A binder for this site on isochorismatase had to cover exposed hydrophobic side chains while accommodating the acidic and basic residues lying among them. An antibody Fv was edited against it in successive rounds, each starting from the best design so far, called the parent. All structures and binding effects described here were inferred by computation, and none was measured.

Target sequence: MALTLDQLRADVADILGEDPEEIPVDENLVDYGLDSVRLMSLAAAWRRDHGIEVAFADLAEKPALEAWAPLLGVTG

Starting Fv: VH: QVQLVQSGAEVKKPGSSVKVSCKASGYTFTDYVIHWVRQAPGQGLEWIGVIHPESGETAYNQKFKGRATITADKSTSTAYMELSSLRSEDTAVYYCARDPRYISSAGSDQDVWGQGTLVTVSS VL: QIQLTQSPSSLSASVGDRVTITCSASSSIYSSYWYQQKPGKAPKAWIYKASNLFSGVPSRFSGSGSGTDYTLTISSLQPEDFATYYCQQESLFSNTFGGGTKVEIK

Binder residues are marked HC (heavy chain) or LC (light chain), and unmarked residues belong to the target. Numbering runs sequentially along each chain.

Initially, LC Leu92 lay against Val30, Leu34, Asp35, Leu39, Ala60 and Pro63, with LC Phe93 on Phe56 and Ala60. The HC loops covered Val37, Arg38, Met40 and Ser41.

Round 1 tested HC p.Asp99Phe in CDR-H3, where the aspartate grazed Val37. The predicted consequence was preserved binding, and the parent stayed. The phenylalanine found no stable partner. HC Arg101 lost its salt bridge to Asp35 while HC Asp31 gained one to Arg48, changes that may have cancelled.

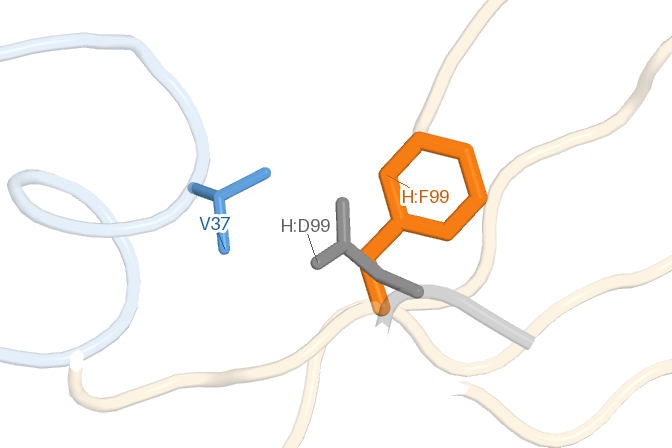
HC p.Asp99Phe near Val37, with the old side chain in gray, the new one in orange and the target in blue. In every panel, a dashed line is a polar contact in that particular model; a bond that most other predictions lack is treated as absent in the text.

Round 2 tested LC p.Ser31Tyr in CDR-L1, where the serine had no persistent contact. As for this edit, the binder ended up binding better in the prediction, and the variant became the parent. In a shifted pose, the tyrosine lay against Val30, Leu34 and Asp35 and hydrogen-bonded to the backbones of Val30 and Leu34. Its ring probably carried a hydroxyl across a gap that serine could not span.

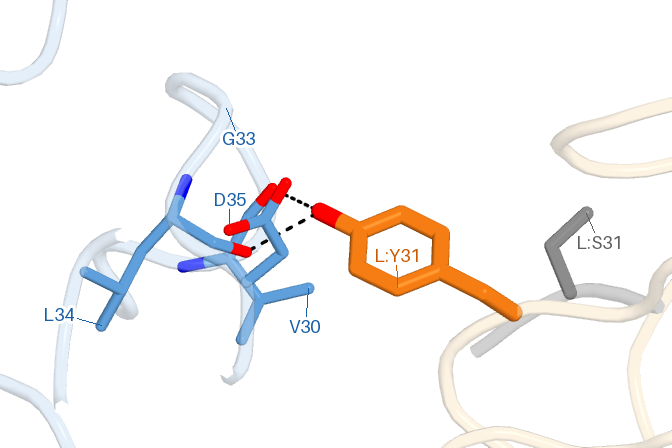
LC p.Ser31Tyr with Val30, Gly33, Leu34 and Asp35, the old binder overlaid on the new pose.

Round 3 made HC p.Ser108Gly at a CDR-H3 position with no stable target contact. The edit was predicted to be detrimental relative to the parent and was dropped. Glycine made no contact either, and hydrogen bonds from HC Ser105 to Arg38 and LC Tyr31 to Val30 disappeared. Added backbone freedom may have unsettled the loop.

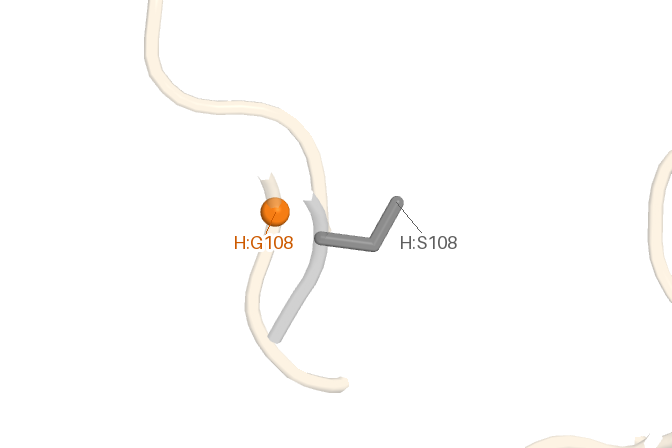
HC p.Ser108Gly, the old binder overlaid on the new pose, with no target residue close enough to draw.

Round 4 combined HC p.Arg101Phe, LC p.Ile29Lys and LC p.Tyr30Gly. The CDR-H3 arginine had touched Val37 and formed a salt bridge with Asp35; in CDR-L1, the tyrosine had touched Val30 and the isoleucine nothing consistently. Here the edits lowered predicted binding and were discarded. The phenylalanine rested on Arg38, while neither new LC residue engaged the target. Losing the tyrosine ring or the salt bridge could have mattered, but their effects were inseparable.

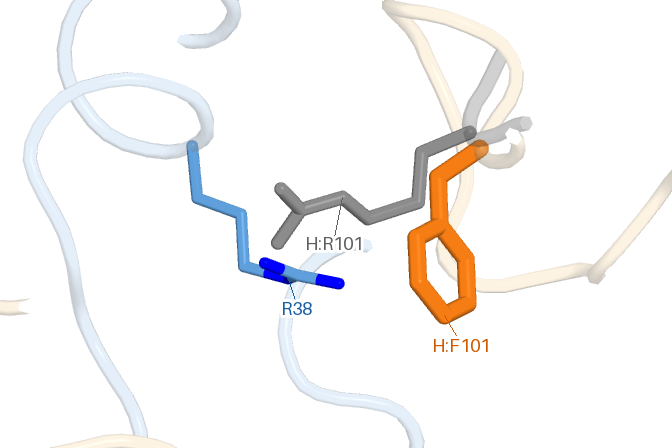
HC p.Arg101Phe beside Arg38, the old binder overlaid on the new pose.

Round 5 paired HC p.Glu57Asp in CDR-H2 with HC p.Arg101Lys, replacing residues that formed salt bridges to Arg47 and Asp35, respectively. The modelled grip neither tightened nor loosened, so the parent stayed. The pose moved, placing the aspartate against Met40 and Phe56 and leaving the lysine without a lasting partner. New packing may have offset the lost ion pairs.

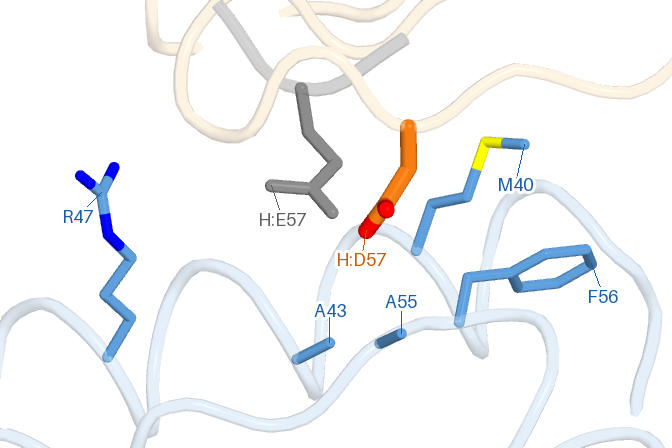
HC p.Glu57Asp among Met40, Arg47 and Phe56.

Round 6 tested HC p.Ile103Val, at a CDR-H3 residue whose backbone hydrogen-bonded to Arg38 and Ser41. The computed consequence was weakened binding, and isoleucine was retained. Valine held no stable contact in the altered pose, and HC Arg101 came away from Asp35 and Val37. Although the original bonds used the backbone, the longer side chain may have helped position it.

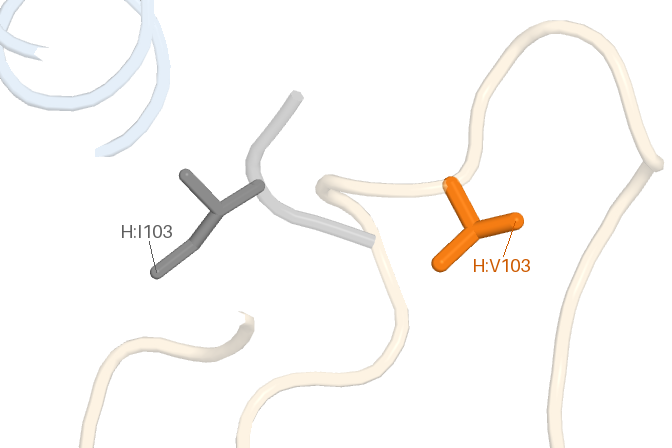
HC p.Ile103Val, the old binder overlaid on the new pose, with no target residue within drawing range.

Round 7 combined HC p.Arg101Tyr and HC p.Tyr102Arg. The arginine had contacted Asp35 and Val37, and the tyrosine backbone had bonded to Arg38. As for this swap, the binder was predicted to end up binding worse, and the parent stayed. Neither new residue engaged the target steadily, so the pair apparently gave up interactions without replacing them locally.

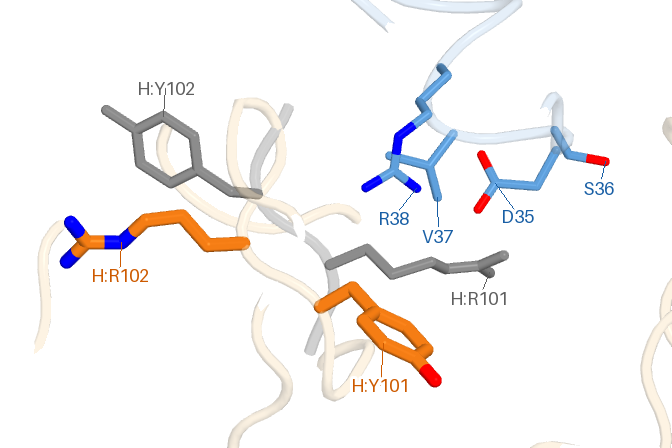
HC p.Arg101Tyr and HC p.Tyr102Arg near Asp35, Ser36, Val37 and Arg38.

Round 8 made LC p.Glu90Asp in CDR-L3. The glutamate had hydrogen-bonded to the side chain and backbone of Ser36, close to the like charge of Asp35. The edit was computed to be neutral for binding and was not adopted. Aspartate kept a hydrogen bond to Ser36, and its shorter reach perhaps traded the backbone bond for less repulsion.

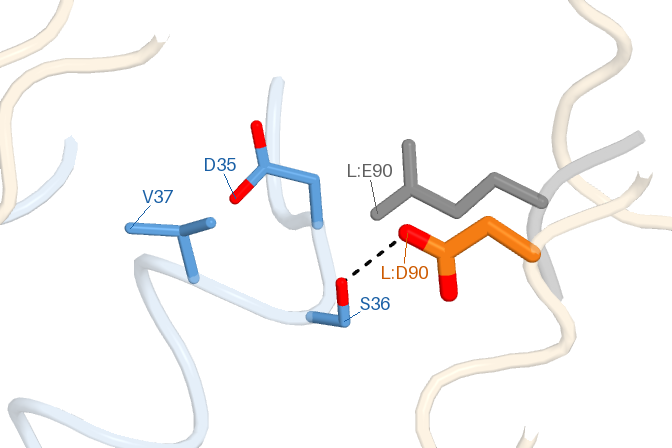
LC p.Glu90Asp beside Asp35, Ser36 and Val37.

Round 9 combined HC p.Val33Tyr, HC p.Asp99Val and LC p.Glu90Lys. The CDR-H1 valine had rested on Val37, the aspartate had brushed it, and the glutamate had bonded to Ser36. Here the edits sharply lowered predicted binding and were rejected. The variant could not be placed reliably on the target, leaving no contacts to explain the result.

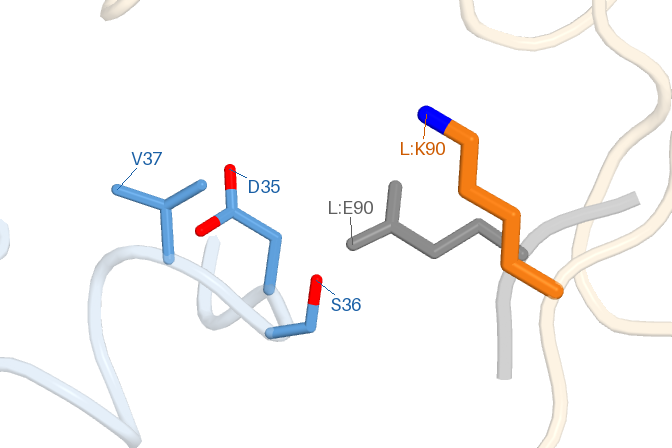
LC p.Glu90Lys near Asp35, Ser36 and Val37, the variant overlaid on the parent's pose.

Round 10 brought together HC p.Ile51Val, HC p.Ser104Leu and LC p.Tyr30Lys. The isoleucine had grazed Met40, the serine had grazed Ile15 and Arg38, and the tyrosine had lain on Val30. The expected grip was about as tight as before, and the parent stayed. In a shifted pose, valine had no stable contact, leucine brushed Asp14 and Ile15, and lysine lay along Tyr32 and Gly33. Hydrogen bonds gained and lost elsewhere may have balanced.

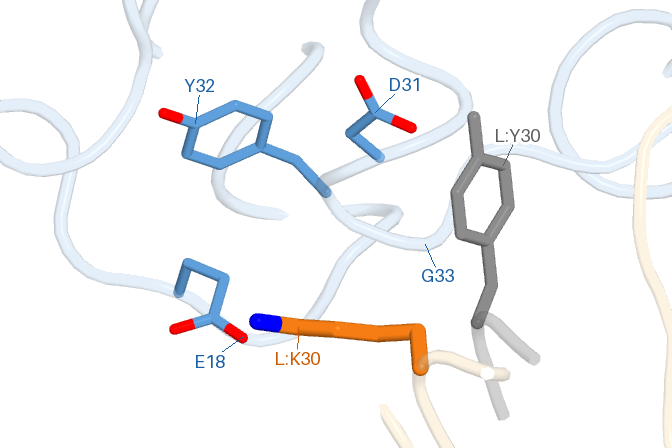
LC p.Tyr30Lys with Glu18, Asp31, Tyr32 and Gly33, the old binder overlaid on the new pose.

Round 11 combined HC p.Val33Ala, HC p.Arg101Phe and LC p.Glu90Ser. The valine had touched Val37, the arginine Asp35 and Val37, and the glutamate Ser36. The predicted consequence was greatly strengthened binding, and this variant became the parent.

The pose shifted, with alanine still on Val37 and serine just reaching Asp35. The phenylalanine lay against Arg38 and hydrogen-bonded to it through its own backbone, while HC Asp99 gained a salt bridge to Arg38. Removing an acid near Asp35 and a base near Arg38 plausibly improved the charge match, and smaller side chains may have made room. No single edit could be credited, particularly as the same phenylalanine had been in the set discarded in round 4.

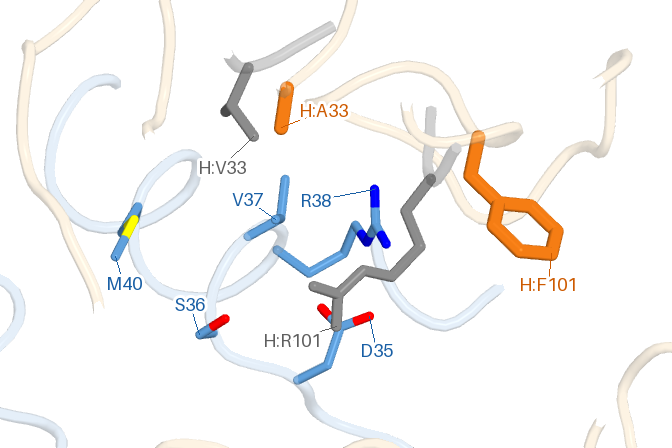
HC p.Arg101Phe and HC p.Val33Ala with Asp35, Val37, Arg38 and Met40.

Round 12 combined HC p.Tyr102Ile, HC p.Ile103Leu and LC p.Ser90His. The old HC residues had made backbone hydrogen bonds to Arg38 and Ser41, respectively, with the isoleucine also on Val37; the serine had skimmed Asp35. As for these edits, the binder ended up binding far worse in the model, and the parent stayed. Leucine kept the Ser41 bond and histidine bonded to Asp35, but HC Ile102 lacked the Arg38 bond and HC Leu103 the Val37 contact. Altered side-chain shapes may have disturbed the wider fit, since HC Glu57 also lost Arg47 and LC Phe93 lost Phe56.

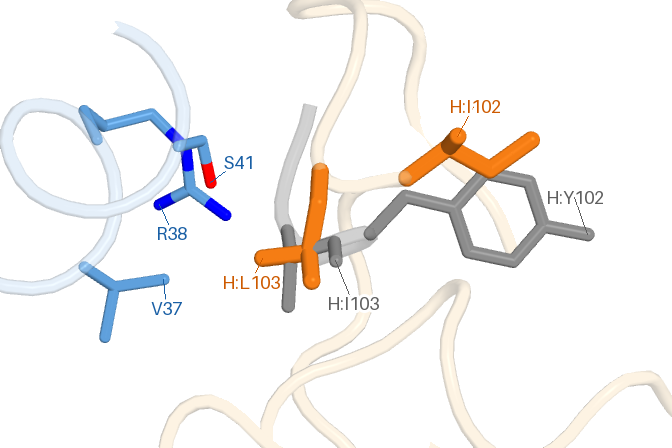
HC p.Ile103Leu and HC p.Tyr102Ile near Val37, Arg38 and Ser41.

Round 13 combined HC p.Ile103Val, LC p.Leu92Arg and LC p.Phe93Asn. The isoleucine had contacted Val37 and Ser41, while the CDR-L3 pair had covered the patch around Val30, Leu34, Leu39, Phe56 and Ala60. The set was predicted to be severely detrimental relative to the parent and was dropped. Arginine only hydrogen-bonded to the Ala60 backbone, asparagine had no lasting contact, and valine moved to Asp11, Ile15, Leu42, Ala45 and Arg48. Polar side chains probably suited the hydrophobic patch poorly, though the valine had already been unfavorable alone.

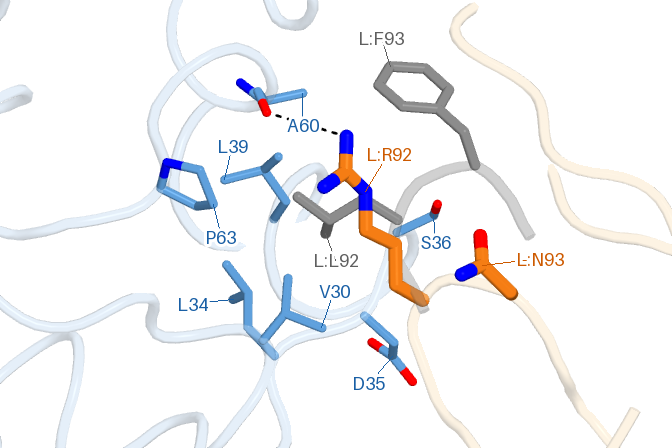
LC p.Leu92Arg and LC p.Phe93Asn with Val30, Leu34, Leu39, Ala60 and Pro63.

Round 14 tested LC p.Ile29Lys alone, replacing an isoleucine with no regular target contact. Here the edit kept predicted binding steady and was not carried forward. Lysine formed a salt bridge with Asp31, but LC Tyr30 lost its contacts with Asp31 and Tyr32, possibly an even exchange.

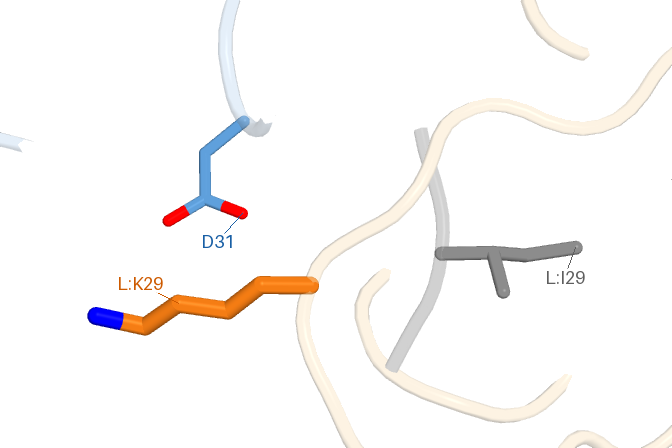
LC p.Ile29Lys beside the target's Asp31.

Round 15 made HC p.Ala106Trp in CDR-H3, where alanine touched Leu16 and shared a backbone hydrogen bond with Ile15. The modelled grip neither tightened nor loosened, and the parent stayed. Tryptophan reached Leu16, Asp35 and Arg38, but its larger surface perhaps only compensated for losing the Ile15 bond and the bond from HC Phe101 to Arg38.

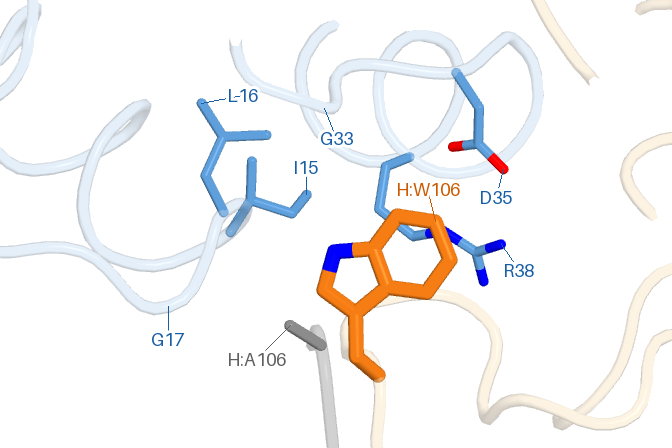
HC p.Ala106Trp among Ile15, Leu16, Asp35 and Arg38.

Round 16 paired HC p.Ala106Ser with HC p.Gly107Glu. The alanine had contacted Ile15 and Leu16, and the glycine had no stable partner. The computed consequence was strengthened binding, making this variant the parent. Serine preserved the alanine's contacts and added a side-chain hydrogen bond to the Ile15 backbone. Glutamate made no persistent contact but might have restrained the loop, so either edit could have contributed.

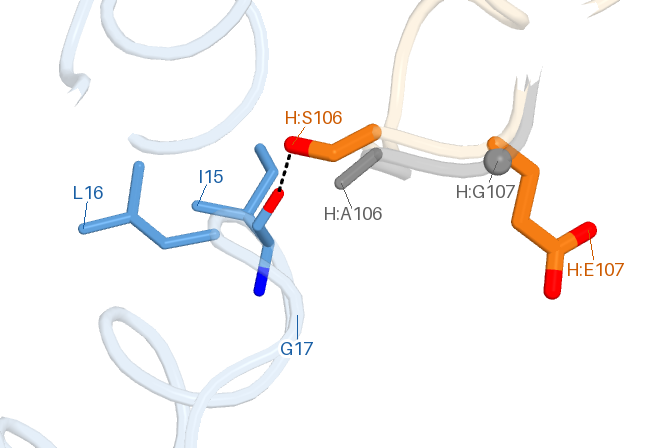
HC p.Ala106Ser and HC p.Gly107Glu beside Ile15, Leu16 and Gly17.

Round 17 applied LC p.Ile29Lys to this parent, whose isoleucine still lacked a steady contact. As for this edit, the binder was predicted to end up binding about as well as before, and the parent stayed. Lysine only grazed Asp31, which LC Tyr30 no longer touched, suggesting that the earlier salt bridge had been fragile.

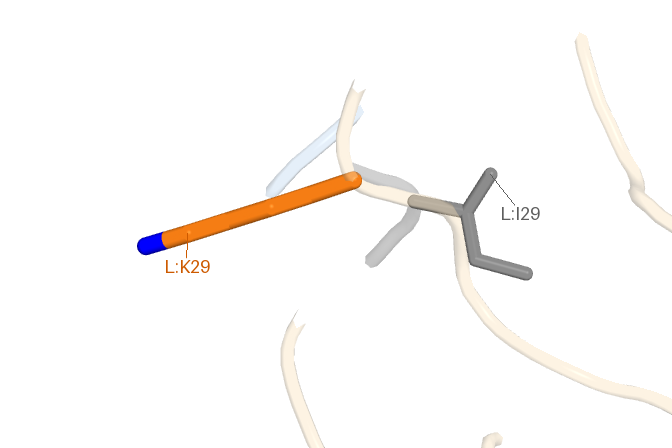
LC p.Ile29Lys, the old binder overlaid on the new pose, with no target residue near enough to show.

The best design overall came from round 16, with a confidently modelled interface and far better predicted binding than the start. It carried HC p.Val33Ala, HC p.Arg101Phe, HC p.Ala106Ser, HC p.Gly107Glu, LC p.Ser31Tyr and LC p.Glu90Ser.

Final Fv: VH: QVQLVQSGAEVKKPGSSVKVSCKASGYTFTDYAIHWVRQAPGQGLEWIGVIHPESGETAYNQKFKGRATITADKSTSTAYMELSSLRSEDTAVYYCARDPFYISSSESDQDVWGQGTLVTVSS VL: QIQLTQSPSSLSASVGDRVTITCSASSSIYYSYWYQQKPGKAPKAWIYKASNLFSGVPSRFSGSGSGTDYTLTISSLQPEDFATYYCQQSSLFSNTFGGGTKVEIK

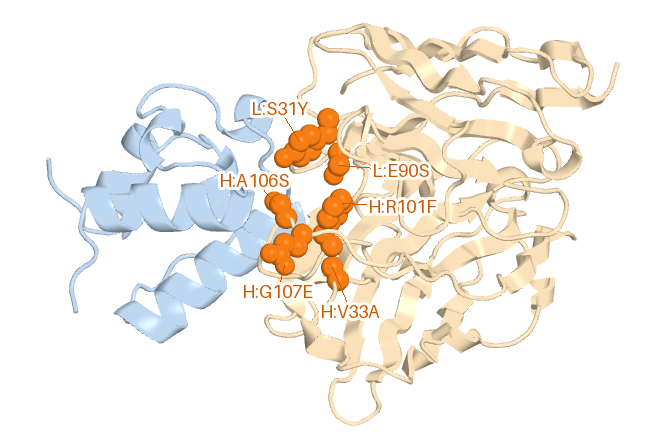
The final complex, with the target in pale blue, the binder in pale orange and side chains changed from the start as orange spheres.

The predictions favored hydrophobic cover from LC Leu92 and LC Phe93 over the patch around Leu34, Leu39, Phe56 and Ala60, with LC Tyr30 and LC Tyr31 beside Gly33. The latter tyrosine was the only gain traced to a single edit, although its initial hydrogen bonds did not persist. Along the helix bearing Val37 and Arg38, they favored small HC Ala33, aromatic HC Phe101 and small, neutral LC Ser90 as a set, with HC Tyr102 and HC Ile103 supplying backbone bonds to Arg38 and Ser41. Acidic HC Asp99 and HC Glu57 paired with Arg38 and Arg47, HC His52 met Met40 and Ser41, and HC Ser106, introduced with HC Glu107, offered a hydroxyl to the Ile15 backbone.

The predictions argued against valine at HC 103 and glycine at HC 108. On the less direct evidence of combined edits, they also disfavored polar replacements at LC 92 and LC 93, lysine or histidine at LC 90, and replacing HC Tyr102. Extra bulk or a peripheral salt bridge brought no expected benefit where existing contacts were lost in exchange.